Designing a minibinder against MraZ

The target is MraZ, a bacterial transcriptional regulator, here from Eubacteriales. Its sequence, which may cover just one domain of the protein, is: MYGEFEHTIDSKGRMNFPAKLREELGEHFYISKTIGESCLTVHTEQSWNDLRESLRGKPTKVRLPLERFLFGGACEAEPDKQGRIAIAPALRAYAGLTSEVVVVGMDDHAEIWDKAAYIAYTESVSAEDIAALAEEIGI

The starting design is a minibinder of 66 residues: SELAMLREIYRRAMRYYAQLVRRLKRLLRNGGDDSAEEIERLIAKIERVRAVIHQLRRLIKELEAQ

This is the structural model for those sequences.
Amino acid sequence: MYGEFEHTIDSKGRMNFPAKLREELGEHFYISKTIGESCLTVHTEQSWNDLRESLRGKPTKVRLPLERFLFGGACEAEPDKQGRIAIAPALRAYAGLTSEVVVVGMDDHAEIWDKAAYIAYTESVSAEDIAALAEEIGI
Amino acid sequence: SELAMLREIYRRAMRYYAQLVRRLKRLLRNGGDDSAEEIERLIAKIERVRAVIHQLRRLIKELEAQ
């Protein structure tokens, strides 16, 4: 999944989700918190089920906190006929989502960011950081 | 052009990111006791690469809007 899309969330927590990403995500996809980031992760059904299965093999002391964090506020997203999805209030609060959001494709998943938070996050990356990555990948 | 260069870096960075994620998944599935440091270094690298990818995407979008 690729691309960056700006959208707005209405007062009921609904937004149009990018059609290009919906085609890759399928009819059923899931939204959860992101470990270590103030954004939301949008999972395909298969990647969501794989994540759930991977946690079932962990000891209870590791599994339960992760399940509460990832699944306790997660929601299944089924876009309506107009391509809109509802984002649960707990997820919006976690990510600090205001009315303006950015949806980005990250190969095997998508992310939903508050627009201001996304800009601040990207602005922390220097030209030297970009150059170092380019050198590392052989450009 | 600057835009063409950024797009090429972005495209390759996305492939590299995908490779790193697949490597991490393999290590988590099959790694032994000695893989903990490699996992930590790999996670840190993935996070750095993600941040650069996001900034590249934003820079490309800004240049496309000019």

The site on MraZ mixes hydrophobic and acidic surfaces. Strands and loops present V104 and M106 along with E4, E6, E37, D107, D108 and E111, while a largely helical stretch near the C-terminus offers Y118, Y121, T122, I130, L133 and I137. The binder meets this site with two helices.

All structures here are computed, and every gain, loss or lack of effect is likewise an estimate rather than a measurement. Each variant is built on the current lead, initially the starting design, and compared with it. Its changes carry forward only if it becomes the new lead.

What does Q55N do in the binder's second helix? It is predicted to impair binding. Q55 rests against the target's T122 and V125. The shorter asparagine keeps V125 and hydrogen bonds to the T122 backbone, which may not make up for its reduced packing on that threonine.

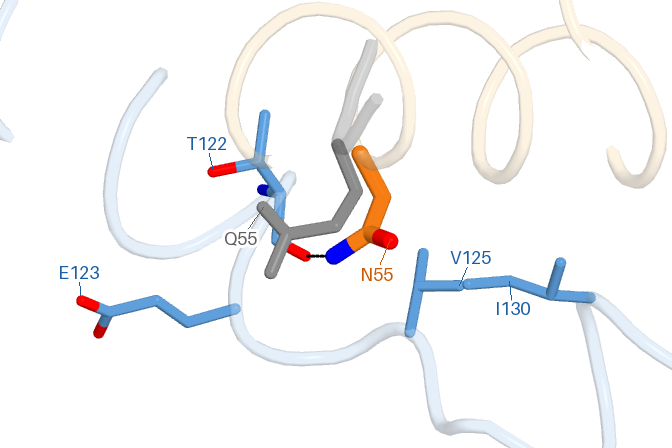
Q55N is shown with the old side chain in gray, the new one in orange, and target residues T122, E123, V125 and I130 in blue. The close-ups each come from a single predicted structure, whose polar contacts are dashed; the description keeps to bonds found in a majority of the models.

How do A13I and M14Y fare in the first helix? The predicted effect is neutral. I13 reaches the target's L133 and I139, while Y14 keeps D107 and trades methionine's packing against Y2 and M106 for a hydrogen bond to the M106 backbone. The binder's I9 loses its contacts with A134 and I139, so gains and losses may cancel.

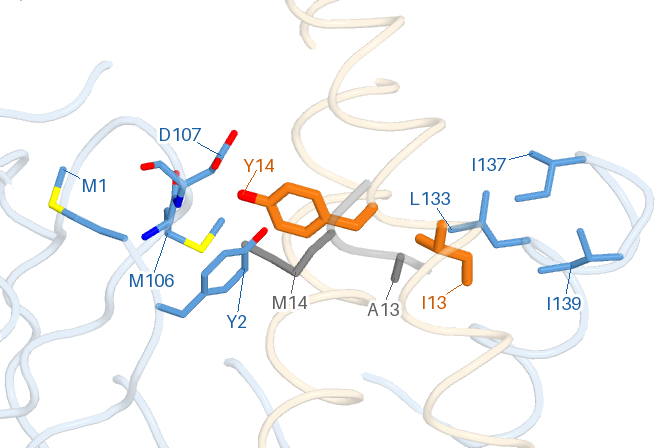
A13I and M14Y appear with target residues Y2, M106, D107, L133 and I139.

What happens with R50N in the second helix? This variant is expected to be a much weaker binder. R50 forms salt bridges with the target's E37 and E111 and lies against M106. With asparagine, the binder cannot be placed reliably, plausibly because a short, neutral side chain cannot pair with those acids.

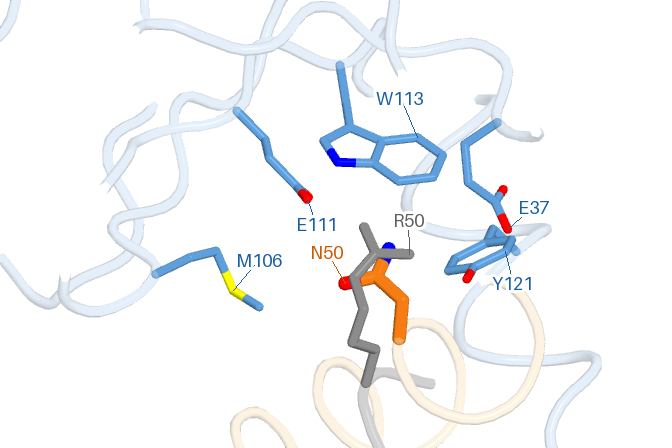
R50N is drawn near the target's E37, M106 and E111.

What comes of combining E8K, R57Y, R58I and K61G? The predicted effect is negative. I58 contacts the target's Y118 and T122 but gives up the salt bridge to E123, and G61 loses those to E4 and E6. Y57 exchanges V104 and G105 for G3 and E4, while position 8 still only grazes I139. The lost charge pairs are a possible cause.

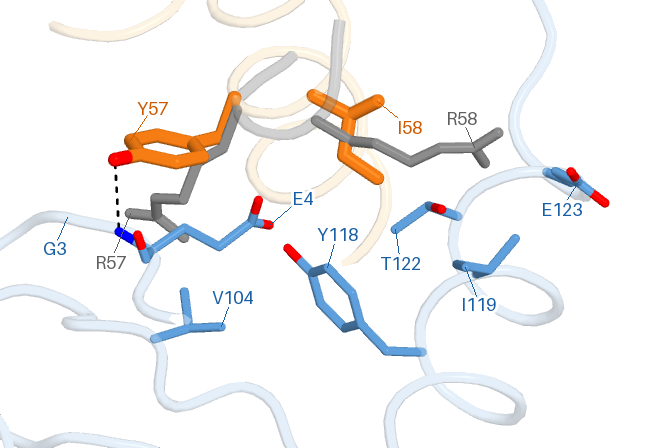
R57Y and R58I are shown with target residues G3, E4, V104, Y118, T122 and E123.

How does the binder respond to Y16Q with L56E? The pair is predicted to impair binding severely, and no reliable complex emerges. In the current lead, Y16 covers the target's L133, E136 and I137, and L56 meets I130. Putting polar groups against this mostly hydrophobic surface is probably costly, though either change could be responsible.

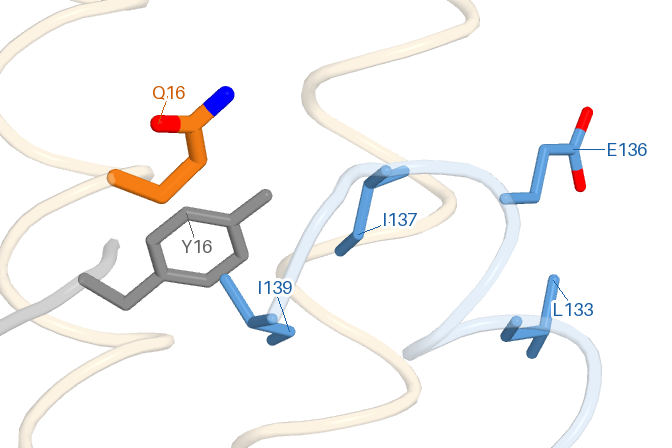
Y16Q appears beside the target's L133, E136, I137 and I139.

What about A13T and R48K? The variant is expected to be a weaker binder. Like alanine, T13 only brushes the target's L133 and I137, and neither residue at 48 makes a lasting contact. The binder's I9 and V52 lose touch with A134 and D129 respectively, but the changed residues' own contacts do not explain the result.

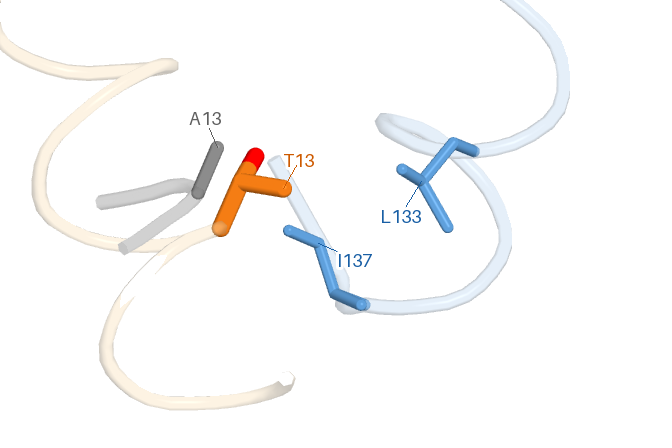
A13T is drawn with target residues L133 and I137.

What do Q55T and R57M do together? They are predicted to improve binding, and this variant becomes the current lead. T55 keeps contact with the target's V125 and hydrogen bonds to the T122 backbone. M57 gives up E4 and G105 but stays on V104, where a nonpolar side chain may fit better. N55 makes the same backbone bond without benefit, so that bond alone is an unlikely explanation.

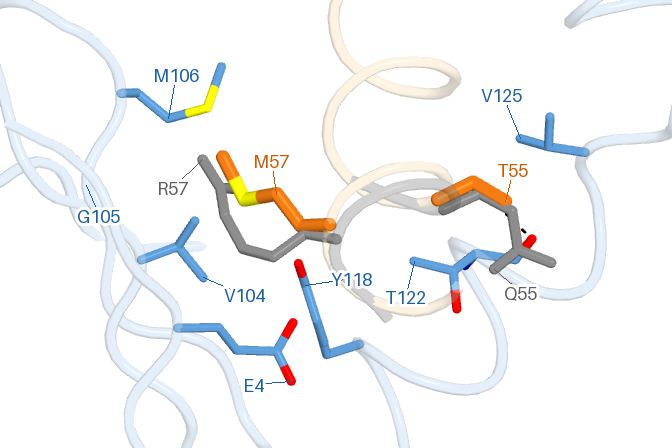
Q55T and R57M are shown among the target's E4, V104, G105, T122 and V125.

What follows from Y17L, R50D, A51M and T55R? The predicted effect is negative. D50 hydrogen bonds to the target's Y121 but puts a negative charge beside E37 and E111, arginine's former partners. L17 largely loses tyrosine's contacts with M106 and H109. M51 lies against Y121 and V125, and R55 against T122 and V125, apparently too little to offset the likely repulsion and lost packing.

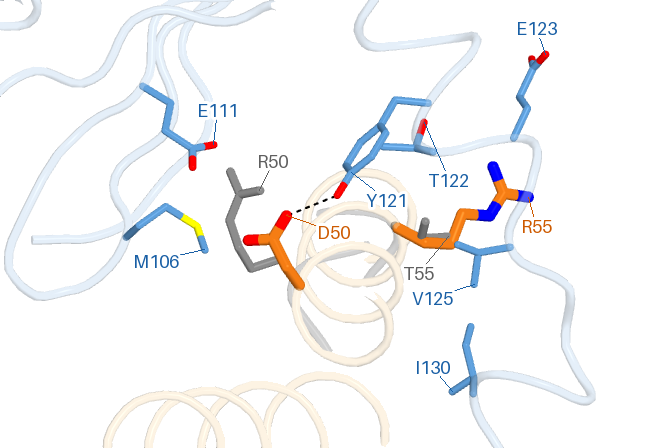
R50D and T55R appear with target residues M106, E111, Y121, T122 and V125.

How does a variant with M14E, K25E, V49L and R58L fare? It is expected to be a far weaker binder. E14 leaves the target's M106 and D107 for Y2, and E25 loses a faint contact with D108. L58 still touches T122 but lacks arginine's hydrogen bond and its reach to Y118 and I119, while L49 stays on L133. New acids near an acidic loop may compound the loss of packing.

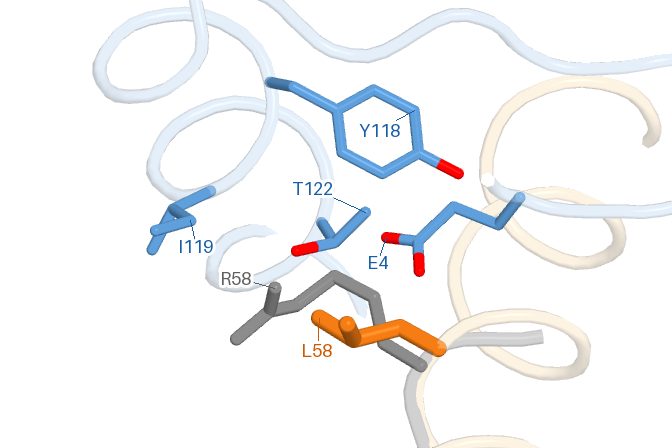
R58L is drawn with the target's E4, Y118, I119 and T122.

What is the effect of Y17G, I53Q, M57F and L59Y? Together they are predicted to impair binding greatly, leaving the bound arrangement uncertain. In the current lead, Y17, I53 and M57 cover the target's patch around V104 and M106, and L59 skims I130. Disturbing that cover could explain the result, as could placing a flexible glycine within a helix.

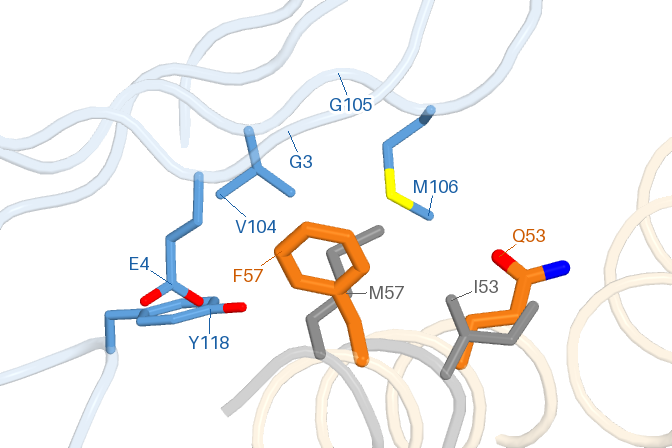
I53Q and M57F are shown near target residues E4, V104, G105 and M106.

What happens when M14F is paired with K61N? The predicted effect is negative. F14 touches the target's M106 and D107 just as methionine does. N61 replaces the salt bridges to E4 and E6 with a hydrogen bond to E4, which suggests that the lost charge matters, although the ring at 14 may also contribute.

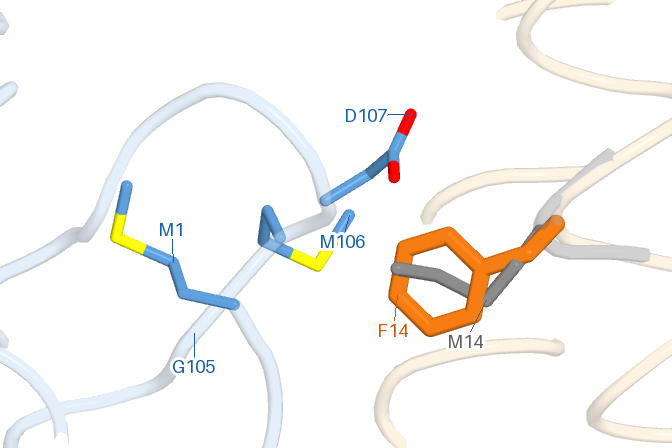
M14F appears with the target's M1, G105, M106 and D107.

What does T55K do alone? It is predicted to improve binding, and it joins the current lead. Lysine preserves the hydrogen bond to the target's T122 backbone and the contact with V125, and its long chain adds packing against T122. Nearby, the binder's R58 trades its hydrogen bond to T122 for salt bridges with E4 and E6, so part of the benefit may be indirect.

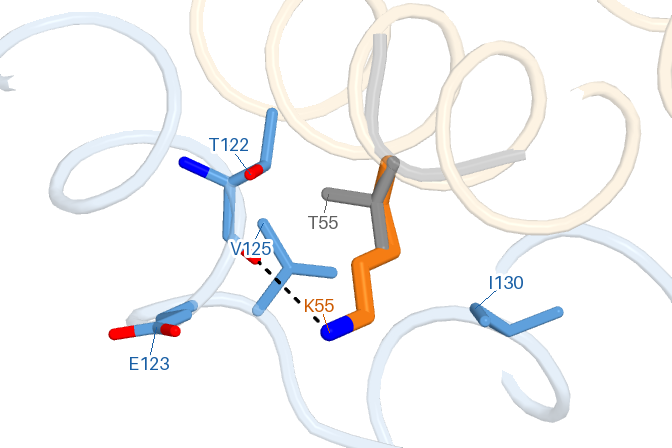
T55K is drawn beside target residues T122, E123, V125 and I130.

How about R50Q with R58E? This variant is expected to be a weaker binder. Q50 touches the target's M106 but loses the salt bridge to E111. E58 remains against Y118 and T122, yet forfeits the bridges to E4 and E6 and sets a like charge near E4. Both changes seem poorly matched to this acidic surface.

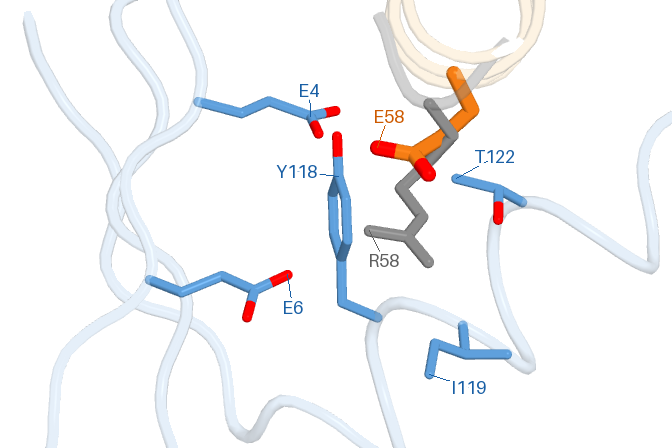
R58E is shown with the target's E4, E6, Y118 and T122.

What results from Y10W, Y17R, A18R and R48F? The predicted effect is positive, and all four pass into the current lead. R17 leaves the target's M106 for a salt bridge with D108, and R18 pairs with D107, which alanine hardly reaches. F48 settles against D129 and L133, where arginine has no stable partner, and W10 stays on Y2. Charge pairing and added packing may both help, but their shares cannot be separated.

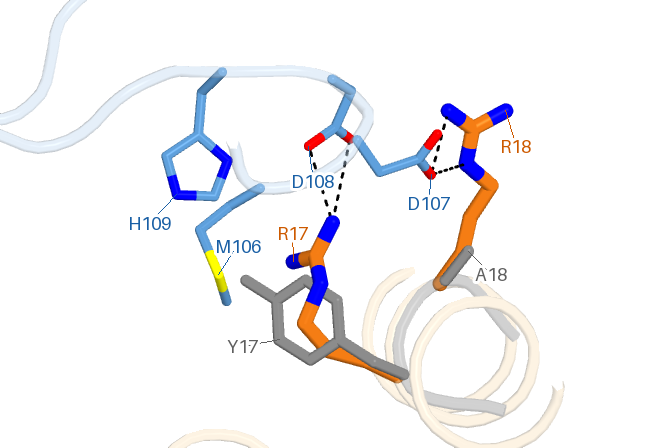
Y17R and A18R appear with target residues M106, D107, D108 and H109.

How does M14W fare? It is predicted to impair binding. Tryptophan touches the same target residues as methionine, Y2, M106 and D107, but the binder's R17 loses its bridge to D108 and its I53 comes away from M106. The bulky ring may be displacing its neighbors.

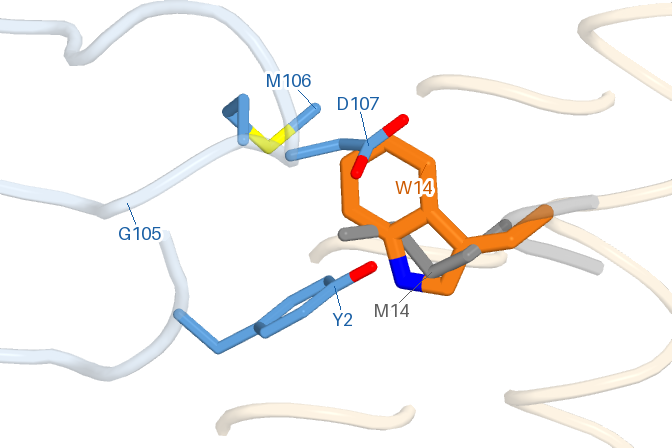
M14W is drawn near the target's Y2, G105, M106 and D107.

What do Y16E and K55L do in combination? The variant is expected to be a much weaker binder. E16 retains only the target's I137, losing L133 and the hydrogen bond to E136, an acid that may now repel it. L55 meets V125 and I130 but lets go of T122, and the binder's R58 loses its bridge to E4. Either change could contribute.

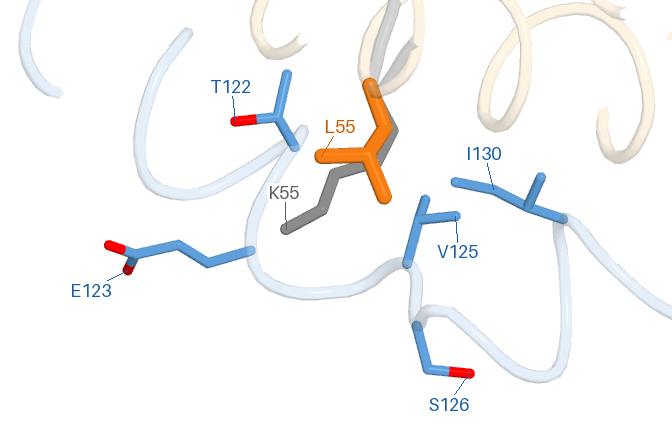
K55L is shown among target residues T122, V125 and I130.

What is the effect of E8L in the first helix? Predicted binding is about the same, so the current lead keeps E8. Leucine rests on the target's I139, which glutamate scarcely reaches, but a contact with the very end of the chain may be worth little.

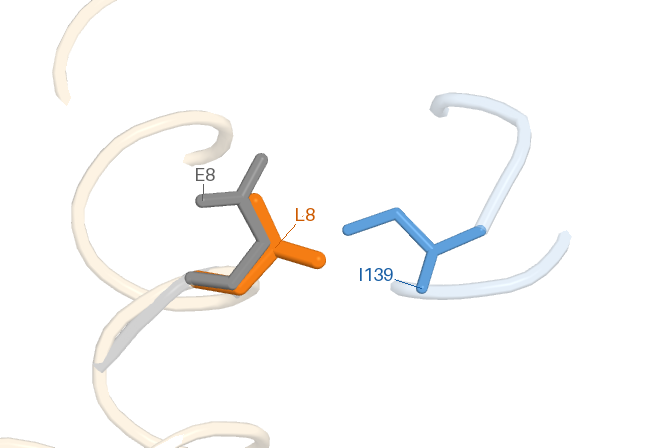
E8L appears next to the target's I139.

What happens with Y16R? The predicted effect is neutral, and Y16 stays. Arginine loses the target's L133 but keeps I137 and forms a salt bridge with E136 in place of tyrosine's hydrogen bond. The charge pair plausibly compensates for the lost aromatic packing.

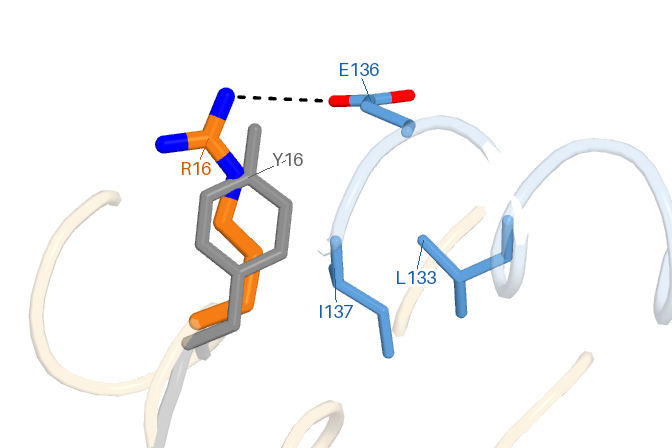
Y16R is drawn with target residues L133, E136 and I137.

How do R12L, R18A, F48E and V52F fare together? They are predicted to impair binding sharply, with no dependable structure for the complex. In the current lead, R12 lies on the target's I137 and I139, R18 pairs with D107, and F48 and V52 both meet D129 and L133. A lost salt bridge, an acid near D129 and crowding at 52 are all possible causes.

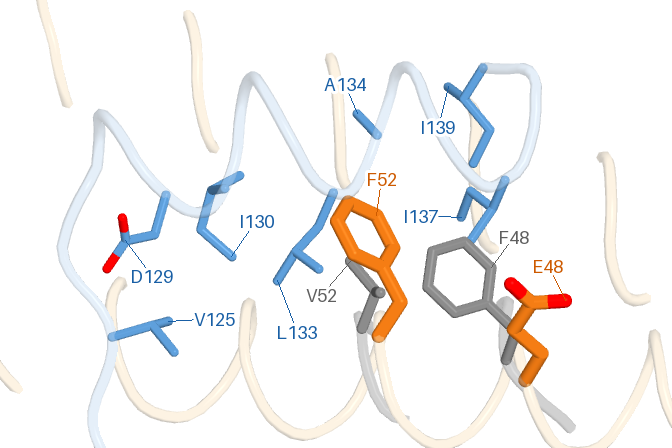
F48E and V52F are shown with the target's V125, D129, I130 and L133.

The best design overall carries Y10W, Y17R, A18R, R48F, Q55K and R57M, and is expected to be a far stronger binder than the starting design, with a confidently modelled interface. Its sequence is: SELAMLREIWRRAMRYRRQLVRRLKRLLRNGGDDSAEEIERLIAKIEFVRAVIHKLMRLIKELEAQ

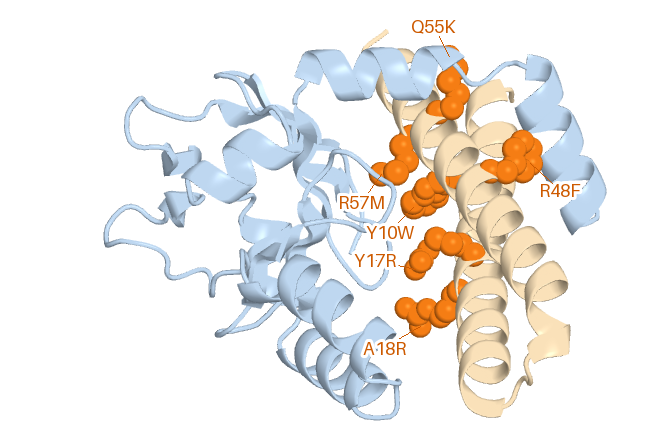
The whole final complex has the target in pale blue and the binder in pale orange, with side chains that differ from the start as orange spheres.

What, then, does MraZ want from a binder? The predictions favor long, positively charged side chains facing its acids. The clearest case is the binder's R50, paired with the target's E37 and E111. R17 and R18 opposite D108 and D107, and R58 and K61 near E4 and E6, fit the same pattern, though their evidence comes from combined changes. At binder position 55, lysine is favored over threonine, lying along T122 and V125 while bonding to the backbone.

Among these charges, the favored design keeps the hydrophobic patches covered. Its M14, I53 and M57 sit over the target's V104 and M106, and its Y16, F48, V49, V52 and L56 line the helix bearing I130, L133 and I137. Position 16 accepts either tyrosine or arginine. The binder's H54 contacts M106, E111, Y118 and Y121, but no variant tests it.

The predictions argue against shortening R50, and against asparagine at 55 or tryptophan at 14. They also disfavor the combinations that remove the charge at 58 or 61, or that bring acids to binder positions 14, 16, 48, 50, 56 or 58.